# Study guide: a nanobody against a TfoX N-terminal domain

The site poses a mixed chemical problem. Its middle is nonpolar, built from leucine, isoleucine, valine and phenylalanine side chains, and a binder must cover it with greasy groups of the right size. Around that middle sit charged residues, both acidic and basic, which call for partners of opposite charge or for neutral polar groups. A binder has to satisfy both at once.

The target is the TfoX N-terminal domain-containing protein from Gammaproteobacteria bacterium, and the binder is a nanobody. Every structure and every outcome described here comes from computation, not from a laboratory measurement. Residues are numbered sequentially along each chain shown, not by an antibody scheme.

Target sequence: MTISPGHEQFVEYVVDLSQVIGPVYSKRMFGGHGIFLEGVMFGLVFNSTLYFKVDSDSRERYVSRGLDPFSYERKGKTTNLNYYQAPEEVLDDLNHERLE

Starting binder sequence: QVQLAESGGGLVQPGGSLRLSCSASGGTLGILRLGWYRQAPGKQRELVASIIILLGGRTNYADSVKGRFTISRDNVEKRVYLEMNNLKPEDTAVYYCNAAKIGRQYWGQGTQVTVSS

In silico complex, binder last:
């Protein structure tokens, strides 16, 4: 089992797995790929790492697990996009998909 | 592993109201969408309402329930509700809570709603 294929292959993997929630697609952005459902970005893949968009209710749950925020630097300024590293168990659910 | 438990079903007269509740437990971090589906005898399970909890709570409803049903969630994403108003006999079904993560969906055991005079 591997969770870090080449970046492009990992993006394809994430998009394929996500079809269970709807017609997910990707677009190049923020130096990586944004992951979209129904025109709304919910995920980001950067440097072969998946990040999920958080809100004020979920952010602390990511922080308490030690999951890192995504930081984007442009023109010397760091911007926080409110995306946090996805929990590893999200990516380890492949066996359950195969049993459907 | 997400576990879902529904409550609030029952017998109600046409025109009545019910509020369904669903609690989620276990590994709930990373849930992207919560929803309610229903299945009447002899029919396919169908979407009733959904909410994308990571994206400002965008909602979607089946045409047959628009204006009568409302999906909502609490602020910590551990419970989702379905307010059902002006109930009709055709709303009779087993209602299932659904949670979706990337690559996987989870389902509750269902709660019966019966609309009959």
């Amino acid at each position: 089992m591997t969770i870090s294929p080449g970046h492009e292959q990992f993006v394809e993997y994430v998009v394929d797995l996500s079809q269970v929630i709807g017609p997910v697609y990707s677009k190049r952005m923020f130096g990586g790929h944004g992951i979209f459902l129904e025109g709304v970005m919910f995920g980001l893949v950067f440097n072969s790492t998946l990040y999920f968009k958080v809100d004020s209710d979920s952010r602390e749950r990511y922080v308490s697990r030690g999951l890192d925020p995504f930081s984007y630097e442009r023109k010397g300024k760091t911007t926080n996009l409110n995306y946090y590293q996805a929990p590893e168990e999200v990516l380890d659910d492949l066996n359950h998909e195969r049993l459907e | 592993q997400v576990q879902l438990a529904e409550s609030g079903g029952g017998l109600v007269q046409p025109g009545g109201s019910l509020r369904l509740s669903c609690s989620a437990s276990g590994g709930t971090l990373g849930i992207l969408r919560l929803g309610w589906y229903r299945q009447a005898p002899g029919k396919q399970r169908e979407l009733v309402a959904s909410i994308i909890i990571l994206l400002g709570g965008r909602t979607n409803y089946a045409d047959s329930v628009k204006g009568r049903f409302t999906i909502s969630r609490d602020n910590v994403e551990k419970r989702v509700y379905l307010e059902m108003n002006n109930l009709k006999p055709e709303d009779t079904a087993v209602y299932y809570c659904n949670a979706a993560k990337i690559g996987r969906q989870y389902w509750g055991q269902g709660t019966q709603v019966t609309v009959s005079s």

In the starting model, all three binding loops (CDRs) take part. In CDR1, Thr28 hydrogen-bonds to the target's Arg61, Leu29 lies against the target's Arg61, Tyr62 and Pro87, and Leu32 covers its Ile21, Phe42 and Phe52. Arg33 reaches the backbone of the target's Ile21. In CDR2, Leu55 rests on the target's Val40 and Phe42, while Arg58 hydrogen-bonds to the backbone of its Glu38. In CDR3, Ile102 fills a pocket lined by the target's Leu17, Ser18, Phe42 and Phe52, Arg104 pairs with its Asp93, and Gln105 hydrogen-bonds to the backbone of its Val20.

Each step below is compared with the best design so far.

## T28R

Q: Thr28 sits in CDR1, near the basic edge of the site. What happens when this small, neutral, polar residue becomes a long, positively charged arginine?

A: Predicted affinity falls, and the mutation is dropped. Thr28 hydrogen-bonds to the target's Arg61; the model cannot settle on a position for Arg28. A likely reason is repulsion, since the new side chain and the target's Arg61 are both positively charged.

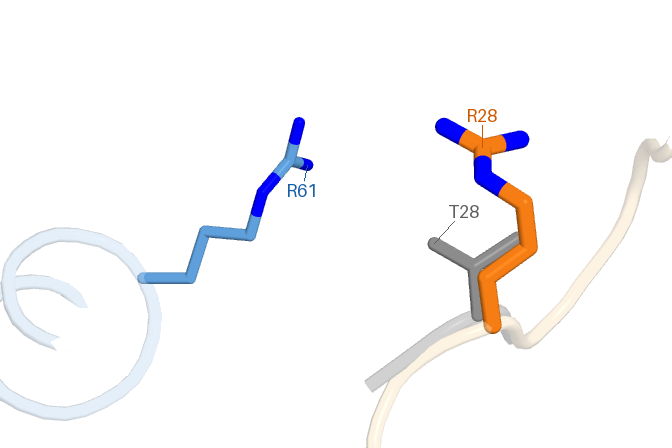
T28R in close-up, with the target's Arg61 in blue, the old side chain in gray and the new one in orange. Only one of the repeated predictions is pictured each time, with dashes for its possible hydrogen bonds; the text follows the consensus of the predictions, so the two can differ.

## R33E

Q: Arg33 lies at the end of CDR1, facing the middle of the site. What does the reversal from a positive arginine to a shorter, negative glutamate do?

A: Predicted affinity falls sharply, so Arg33 stays. The arginine side chain hydrogen-bonds to the backbone of the target's Ile21 and lies against that residue. Glu33 has no reliably modelled position. The shorter, oppositely charged side chain probably cannot replace this hold.

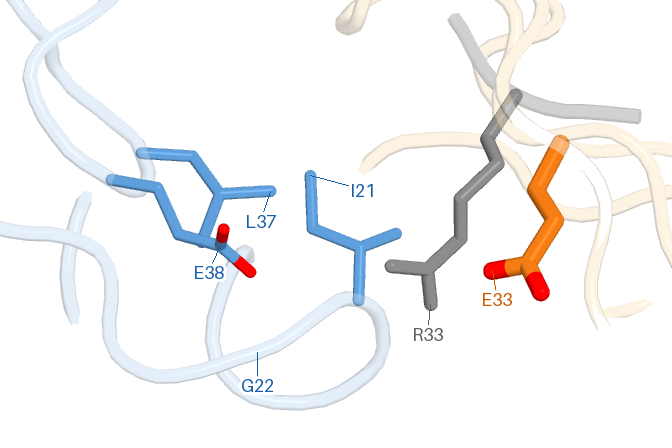
R33E in close-up, with the target's Ile21, Gly22, Leu37 and Glu38.

## Q105S

Q: Gln105 is near the end of CDR3. What follows from trimming it to serine, which is still polar but much shorter?

A: This mutation is disfavored by the calculation and goes no further. Gln105 hydrogen-bonds to the backbone of the target's Val20, whereas Ser105 makes only slight contact with that residue. The binder's Arg58 does gain a salt bridge with the target's Glu38, but the prediction still worsens. Serine is probably too short to make the glutamine's contact.

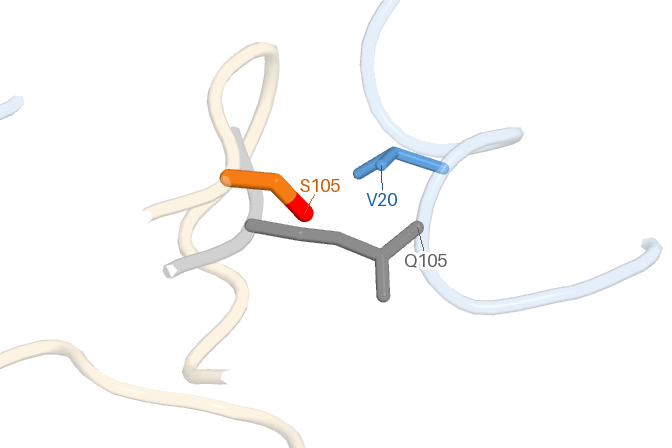
Q105S in close-up, with the target's Val20.

## G30A/G103A

Q: Two glycines, Gly30 in CDR1 and Gly103 in CDR3, each gain a methyl group. How does the pair fare?

A: Predicted affinity rises, and both mutations are carried forward. Gly30 only grazes the target's Phe52 and Tyr62, while Ala30 lies against its Phe52 and Pro87. Gly103 shares a backbone-to-backbone hydrogen bond with the target's Leu17; Ala103 instead makes side-chain contact with Leu17.

Elsewhere, the binder's Leu54 now covers the target's Leu37, and Arg58 exchanges its hydrogen bond to the backbone of Glu38 for a salt bridge with that residue. Arg33 loses its hydrogen bond to Ile21, and Ala100 its contact there. The added methyl groups may help by covering more nonpolar surface, but the two were changed together, so neither can be credited alone.

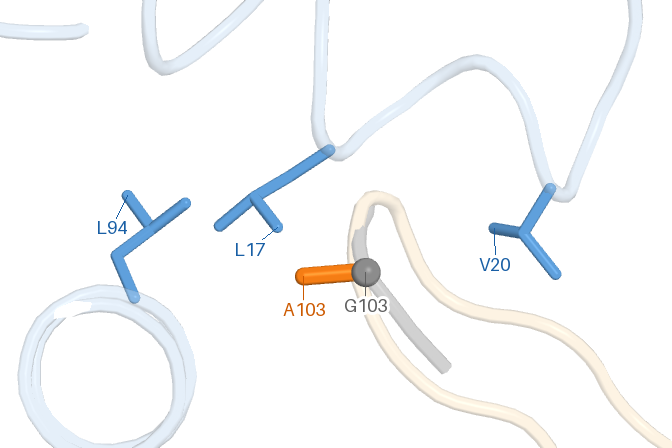
G103A in close-up, with the target's Leu17, Val20 and Leu94.

## I102V

Q: Ile102, in the middle of CDR3, points into the nonpolar pocket. What does removing a single carbon, to give valine, do?

A: The calculation disfavors it, and Ile102 is kept. Both side chains touch the target's Ser18 and Phe52, so the listed contacts do not explain the fall. Valine's smaller volume may fill the pocket less completely.

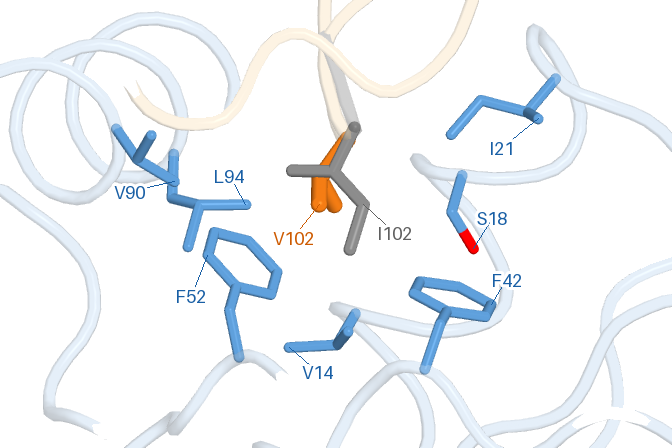
I102V in close-up, with the target's Val14, Ser18, Ile21, Phe42, Phe52, Val90 and Leu94.

## L55R/I102V

Q: The same valine is now joined by a change in CDR2, where nonpolar Leu55 becomes a long, charged arginine. How does the combination compare with the best design so far?

A: Predicted affinity falls, and neither mutation is adopted. Leu55 covers the target's Leu37, Glu38 and Val40, but Arg55 only brushes its Val40 and Asp55. Val102 again keeps the contacts with Ser18 and Phe52. A charged side chain is probably a poor match for the nonpolar part of this surface. Even so, I102V is already unfavorable by itself, so the share due to L55R remains unclear.

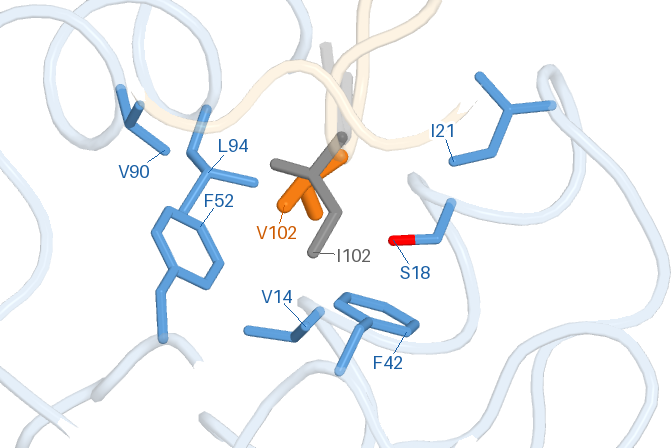
I102V, from the L55R/I102V pair, in close-up with the target's Val14, Ser18, Ile21, Phe42, Phe52, Val90 and Leu94.

## L54V

Q: Leu54 is Leu55's neighbor in CDR2. What happens when it is shortened to valine, which is also nonpolar but more compact?

A: The calculation favors this mutation, and Val54 joins the best design so far. Leu54 touches the target's Leu37 and Phe42, while Val54 keeps only Phe42. Other parts of the interface shift: the binder's Leu32 moves its contact from the target's Phe42 to its Ile21, and Ala103 now meets its Asp93 and Leu94. The smaller side chain may let its surroundings settle better, though the contacts do not prove it.

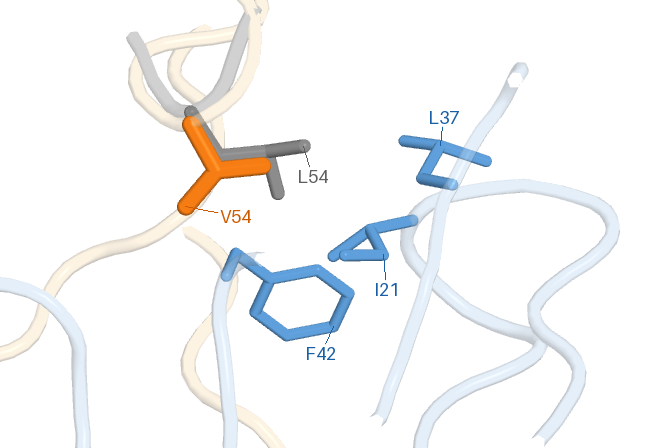
L54V in close-up, with the target's Ile21, Leu37 and Phe42.

## L32I/I102N

Q: In CDR1, Leu32 becomes its isomer isoleucine; in CDR3, Ile102 becomes the polar asparagine. What is the joint effect?

A: Predicted affinity falls by a large margin, and the pair is rejected. Leu32 lies on the target's Ile21, and Ile102 on its Val14, Ser18 and Phe52. Neither replacement has a position the model can trust. Placing a polar amide in a nonpolar pocket is probably costly, but this step cannot separate that cost from the effect of reshaping residue 32.

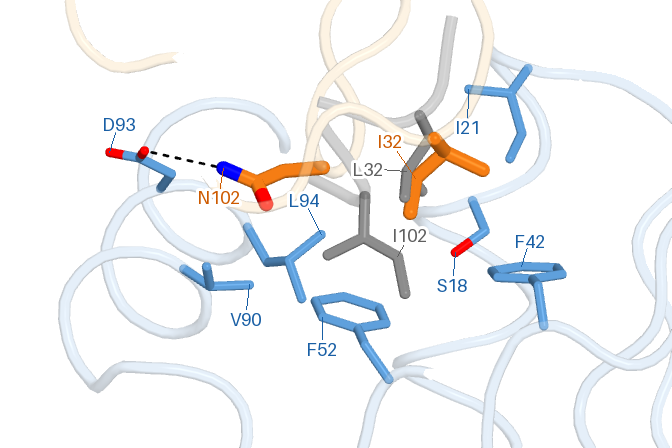
L32I and I102N in close-up, with the target's Ser18, Ile21, Phe42, Phe52, Val90, Asp93 and Leu94.

## Q105H

Q: Gln105 in CDR3 is revisited, this time with histidine, a polar ring of moderate size. Where does the prediction go?

A: It hardly moves, and the best design so far keeps its glutamine. Both Gln105 and His105 lie against the target's Val20, and the binder's Leu32 picks up contact with the target's Phe42. Histidine is probably large enough to stand in for glutamine here.

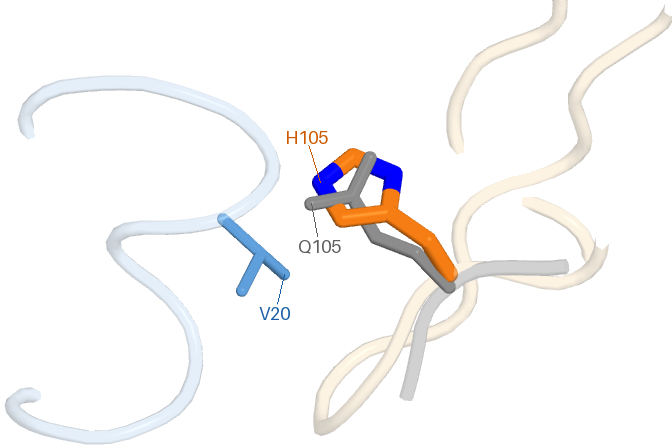
Q105H in close-up, with the target's Val20.

## T28E/R58L

Q: Thr28 in CDR1 becomes a negative glutamate, facing the basic edge, while Arg58 in CDR2 becomes a nonpolar leucine. What does this exchange of charges do?

A: Predicted affinity falls, and neither mutation is kept. Thr28 hydrogen-bonds to the target's Arg61, but Glu28 only grazes it, despite the opposite charge. Arg58 forms a salt bridge with the target's Glu38; Leu58 merely lies against that residue. New contacts from the binder's Leu32 to the target's Phe42, and from Ile52 to its Leu37, do not make up the difference. Losing the charge pairing with Glu38 may matter, but the two changes are not separated.

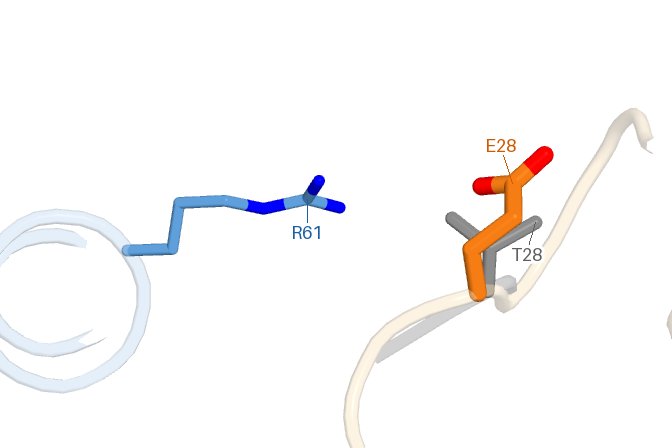
T28E in close-up, with the target's Arg61.

## L29N

Q: Leu29 in CDR1 sits beside Thr28. What comes of replacing its nonpolar side chain with a polar asparagine?

A: Predicted affinity drops steeply, and Leu29 is retained. Leucine covers the target's Arg61, Tyr62 and Pro87. Asn29 gains a hydrogen bond to Arg61 and still touches it, but loses Tyr62 and Pro87. The binder's Thr28 also loses its hydrogen bond to Arg61, and Arg104 its packing on the target's Asp93. One new polar contact probably does not repay the lost nonpolar cover.

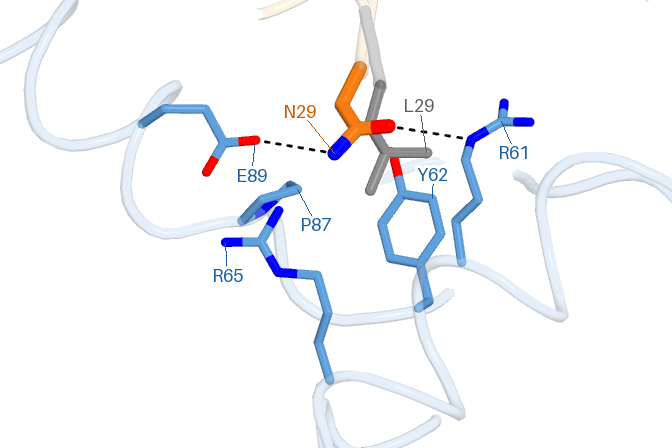
L29N in close-up, with the target's Arg61, Tyr62, Arg65, Pro87 and Glu89.

## L55F

Q: Leu55 in CDR2 becomes phenylalanine, which stays nonpolar but is larger and aromatic. Does the site accept it?

A: It is strongly disfavored by the calculation, so leucine remains. Leu55 rests on the target's Leu37, Glu38 and Val40, whereas Phe55 has only a light touch on Val40. The binder's Ala103 also loses contact with the target's Asp93. The bulky, flat ring probably does not fit where leucine does.

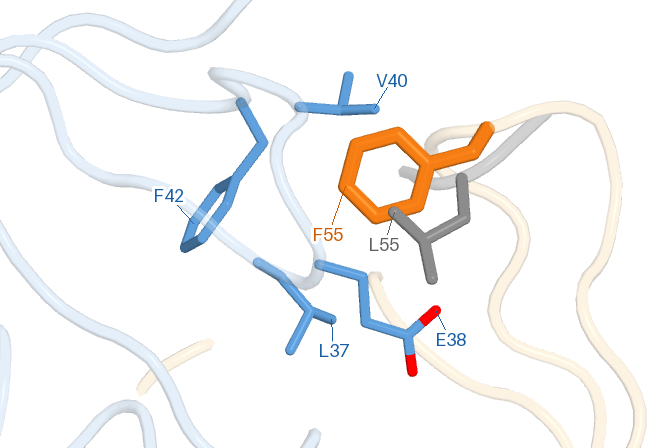
L55F in close-up, with the target's Leu37, Glu38, Val40 and Phe42.

## I102A

Q: Ile102 is cut back further, to alanine, leaving a single methyl group in the CDR3 pocket. What is the result?

A: A large fall in predicted affinity, and the mutation is set aside. Ile102 lies against the target's Val14, Ser18 and Phe52. Ala102 loses that packing, although its backbone forms a hydrogen bond with the backbone of Ser18. The methyl group is probably too small to fill the pocket.

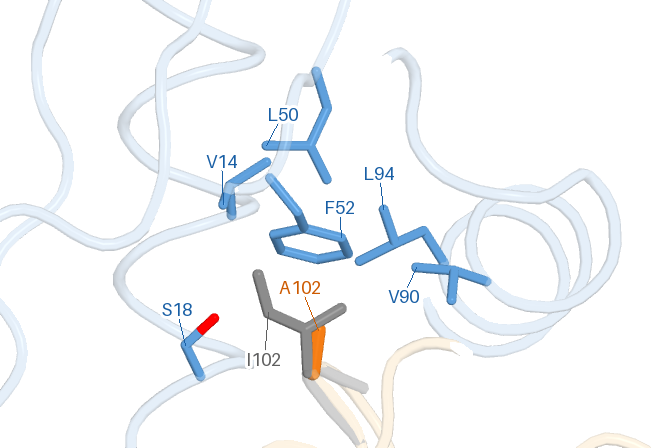
I102A in close-up, with the target's Val14, Ser18, Leu50, Phe52, Val90 and Leu94.

## I52Y

Q: Ile52 lies in CDR2, near the middle of the site. What changes when it becomes tyrosine, a larger aromatic residue with a hydroxyl group?

A: Predicted affinity rises, and Tyr52 enters the best design so far. Ile52 only skims the target's Ile21 and Leu37. Tyr52 lies against Leu37, and its side chain hydrogen-bonds to the backbone of Ile21. Tyrosine probably suits this spot because it offers both a nonpolar ring and a polar group.

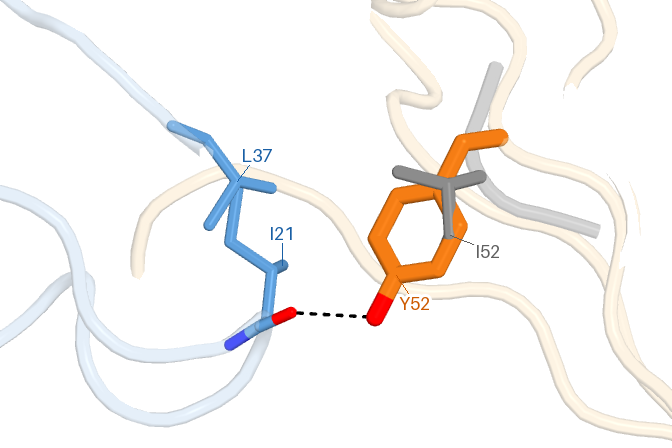
I52Y in close-up, with the target's Ile21 and Leu37.

## G57D/Q105H

Q: Histidine returns at position 105 in CDR3, now alongside a negative aspartate in place of Gly57 in CDR2. How does the pair do?

A: Predicted affinity is essentially unchanged, so the best design so far stands. Neither Gly57 nor Asp57 of the binder holds a steady contact with the target. His105 still lies against the target's Val20 and adds a hydrogen bond to its backbone. The binder's Tyr106 gains a hydrogen bond to the target's Asp93, while Arg33 loses one to the backbone of Val20. These gains and losses may roughly cancel.

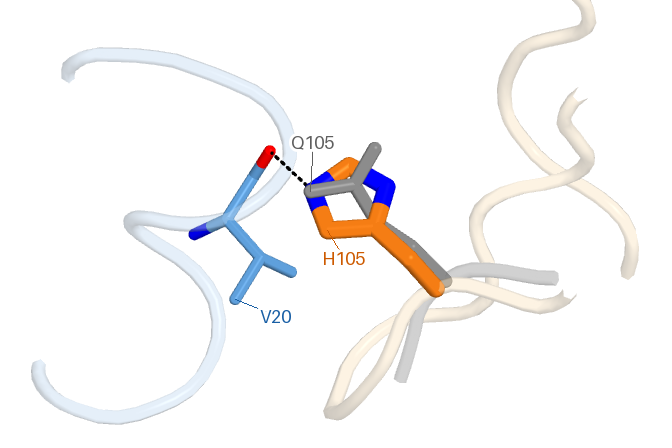
Q105H, from the G57D/Q105H pair, in close-up with the target's Val20.

## G27D/K101L

Q: Gly27 in CDR1 becomes a negative aspartate, and positive Lys101 in CDR3 becomes a nonpolar leucine. What does the calculation make of them?

A: Predicted affinity falls, and both are discarded. Gly27 barely meets the target's Glu89; Asp27 presses against it with the same negative charge. Lys101 lightly touches the target's Val20, Ile21, Glu89 and Val90, and Leu101 lightly touches its Val20, Ile21 and Asp93. The binder's Ala30 also loses its contact with Phe52. Repulsion between Asp27 and Glu89 is a plausible cause, but the pair does not isolate it.

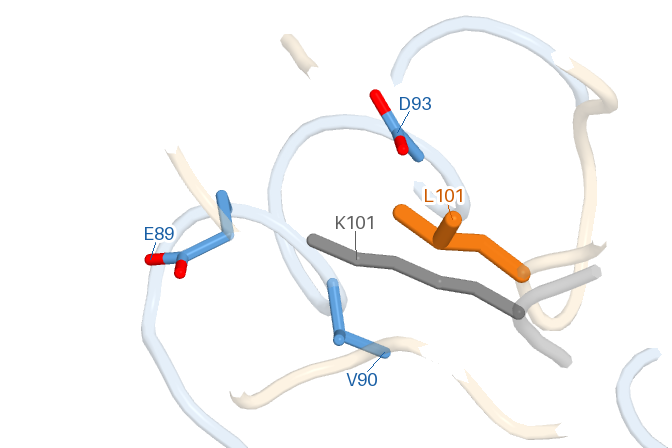
K101L in close-up, with the target's Glu89, Val90 and Asp93.

## The final design

The best design overall carries G30A, G103A, L54V and I52Y. Its predicted affinity is far above that of the start, though the modelled interface is only moderately certain.

Final binder sequence: QVQLAESGGGLVQPGGSLRLSCSASGGTLAILRLGWYRQAPGKQRELVASIYIVLGGRTNYADSVKGRFTISRDNVEKRVYLEMNNLKPEDTAVYYCNAAKIARQYWGQGTQVTVSS

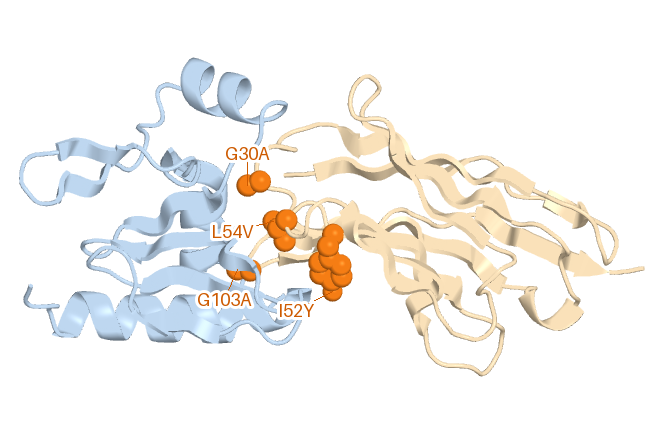
The whole final complex, with the target in pale blue, the binder in pale orange and the side chains that differ from the start as orange spheres.

## What this target wants from a binder

The predictions favor a nonpolar core of well-judged size. Position 102 wants isoleucine: valine and alanine both do worse, and asparagine fails in company with L32I. Position 55 wants leucine, since phenylalanine does much worse and arginine gives no sign of helping. Leucine also suits position 29, where asparagine is costly. Valine is preferred to leucine at position 54, and tyrosine to isoleucine at position 52. Alanine at 30 and 103 is favored over glycine, though only as a pair.

Around this core, polar groups need to match their partners. Arg33 should stay, as glutamate is strongly disfavored there. Position 105 accepts glutamine or histidine, but serine appears too short. Threonine is the best choice tried at 28, beside the target's Arg61; arginine does worse, and glutamate does no better in its one paired test. Keeping Arg58 near the target's Glu38 looks sensible, and so does avoiding negative charge near its Glu89, but both lessons rest on paired mutations and remain tentative.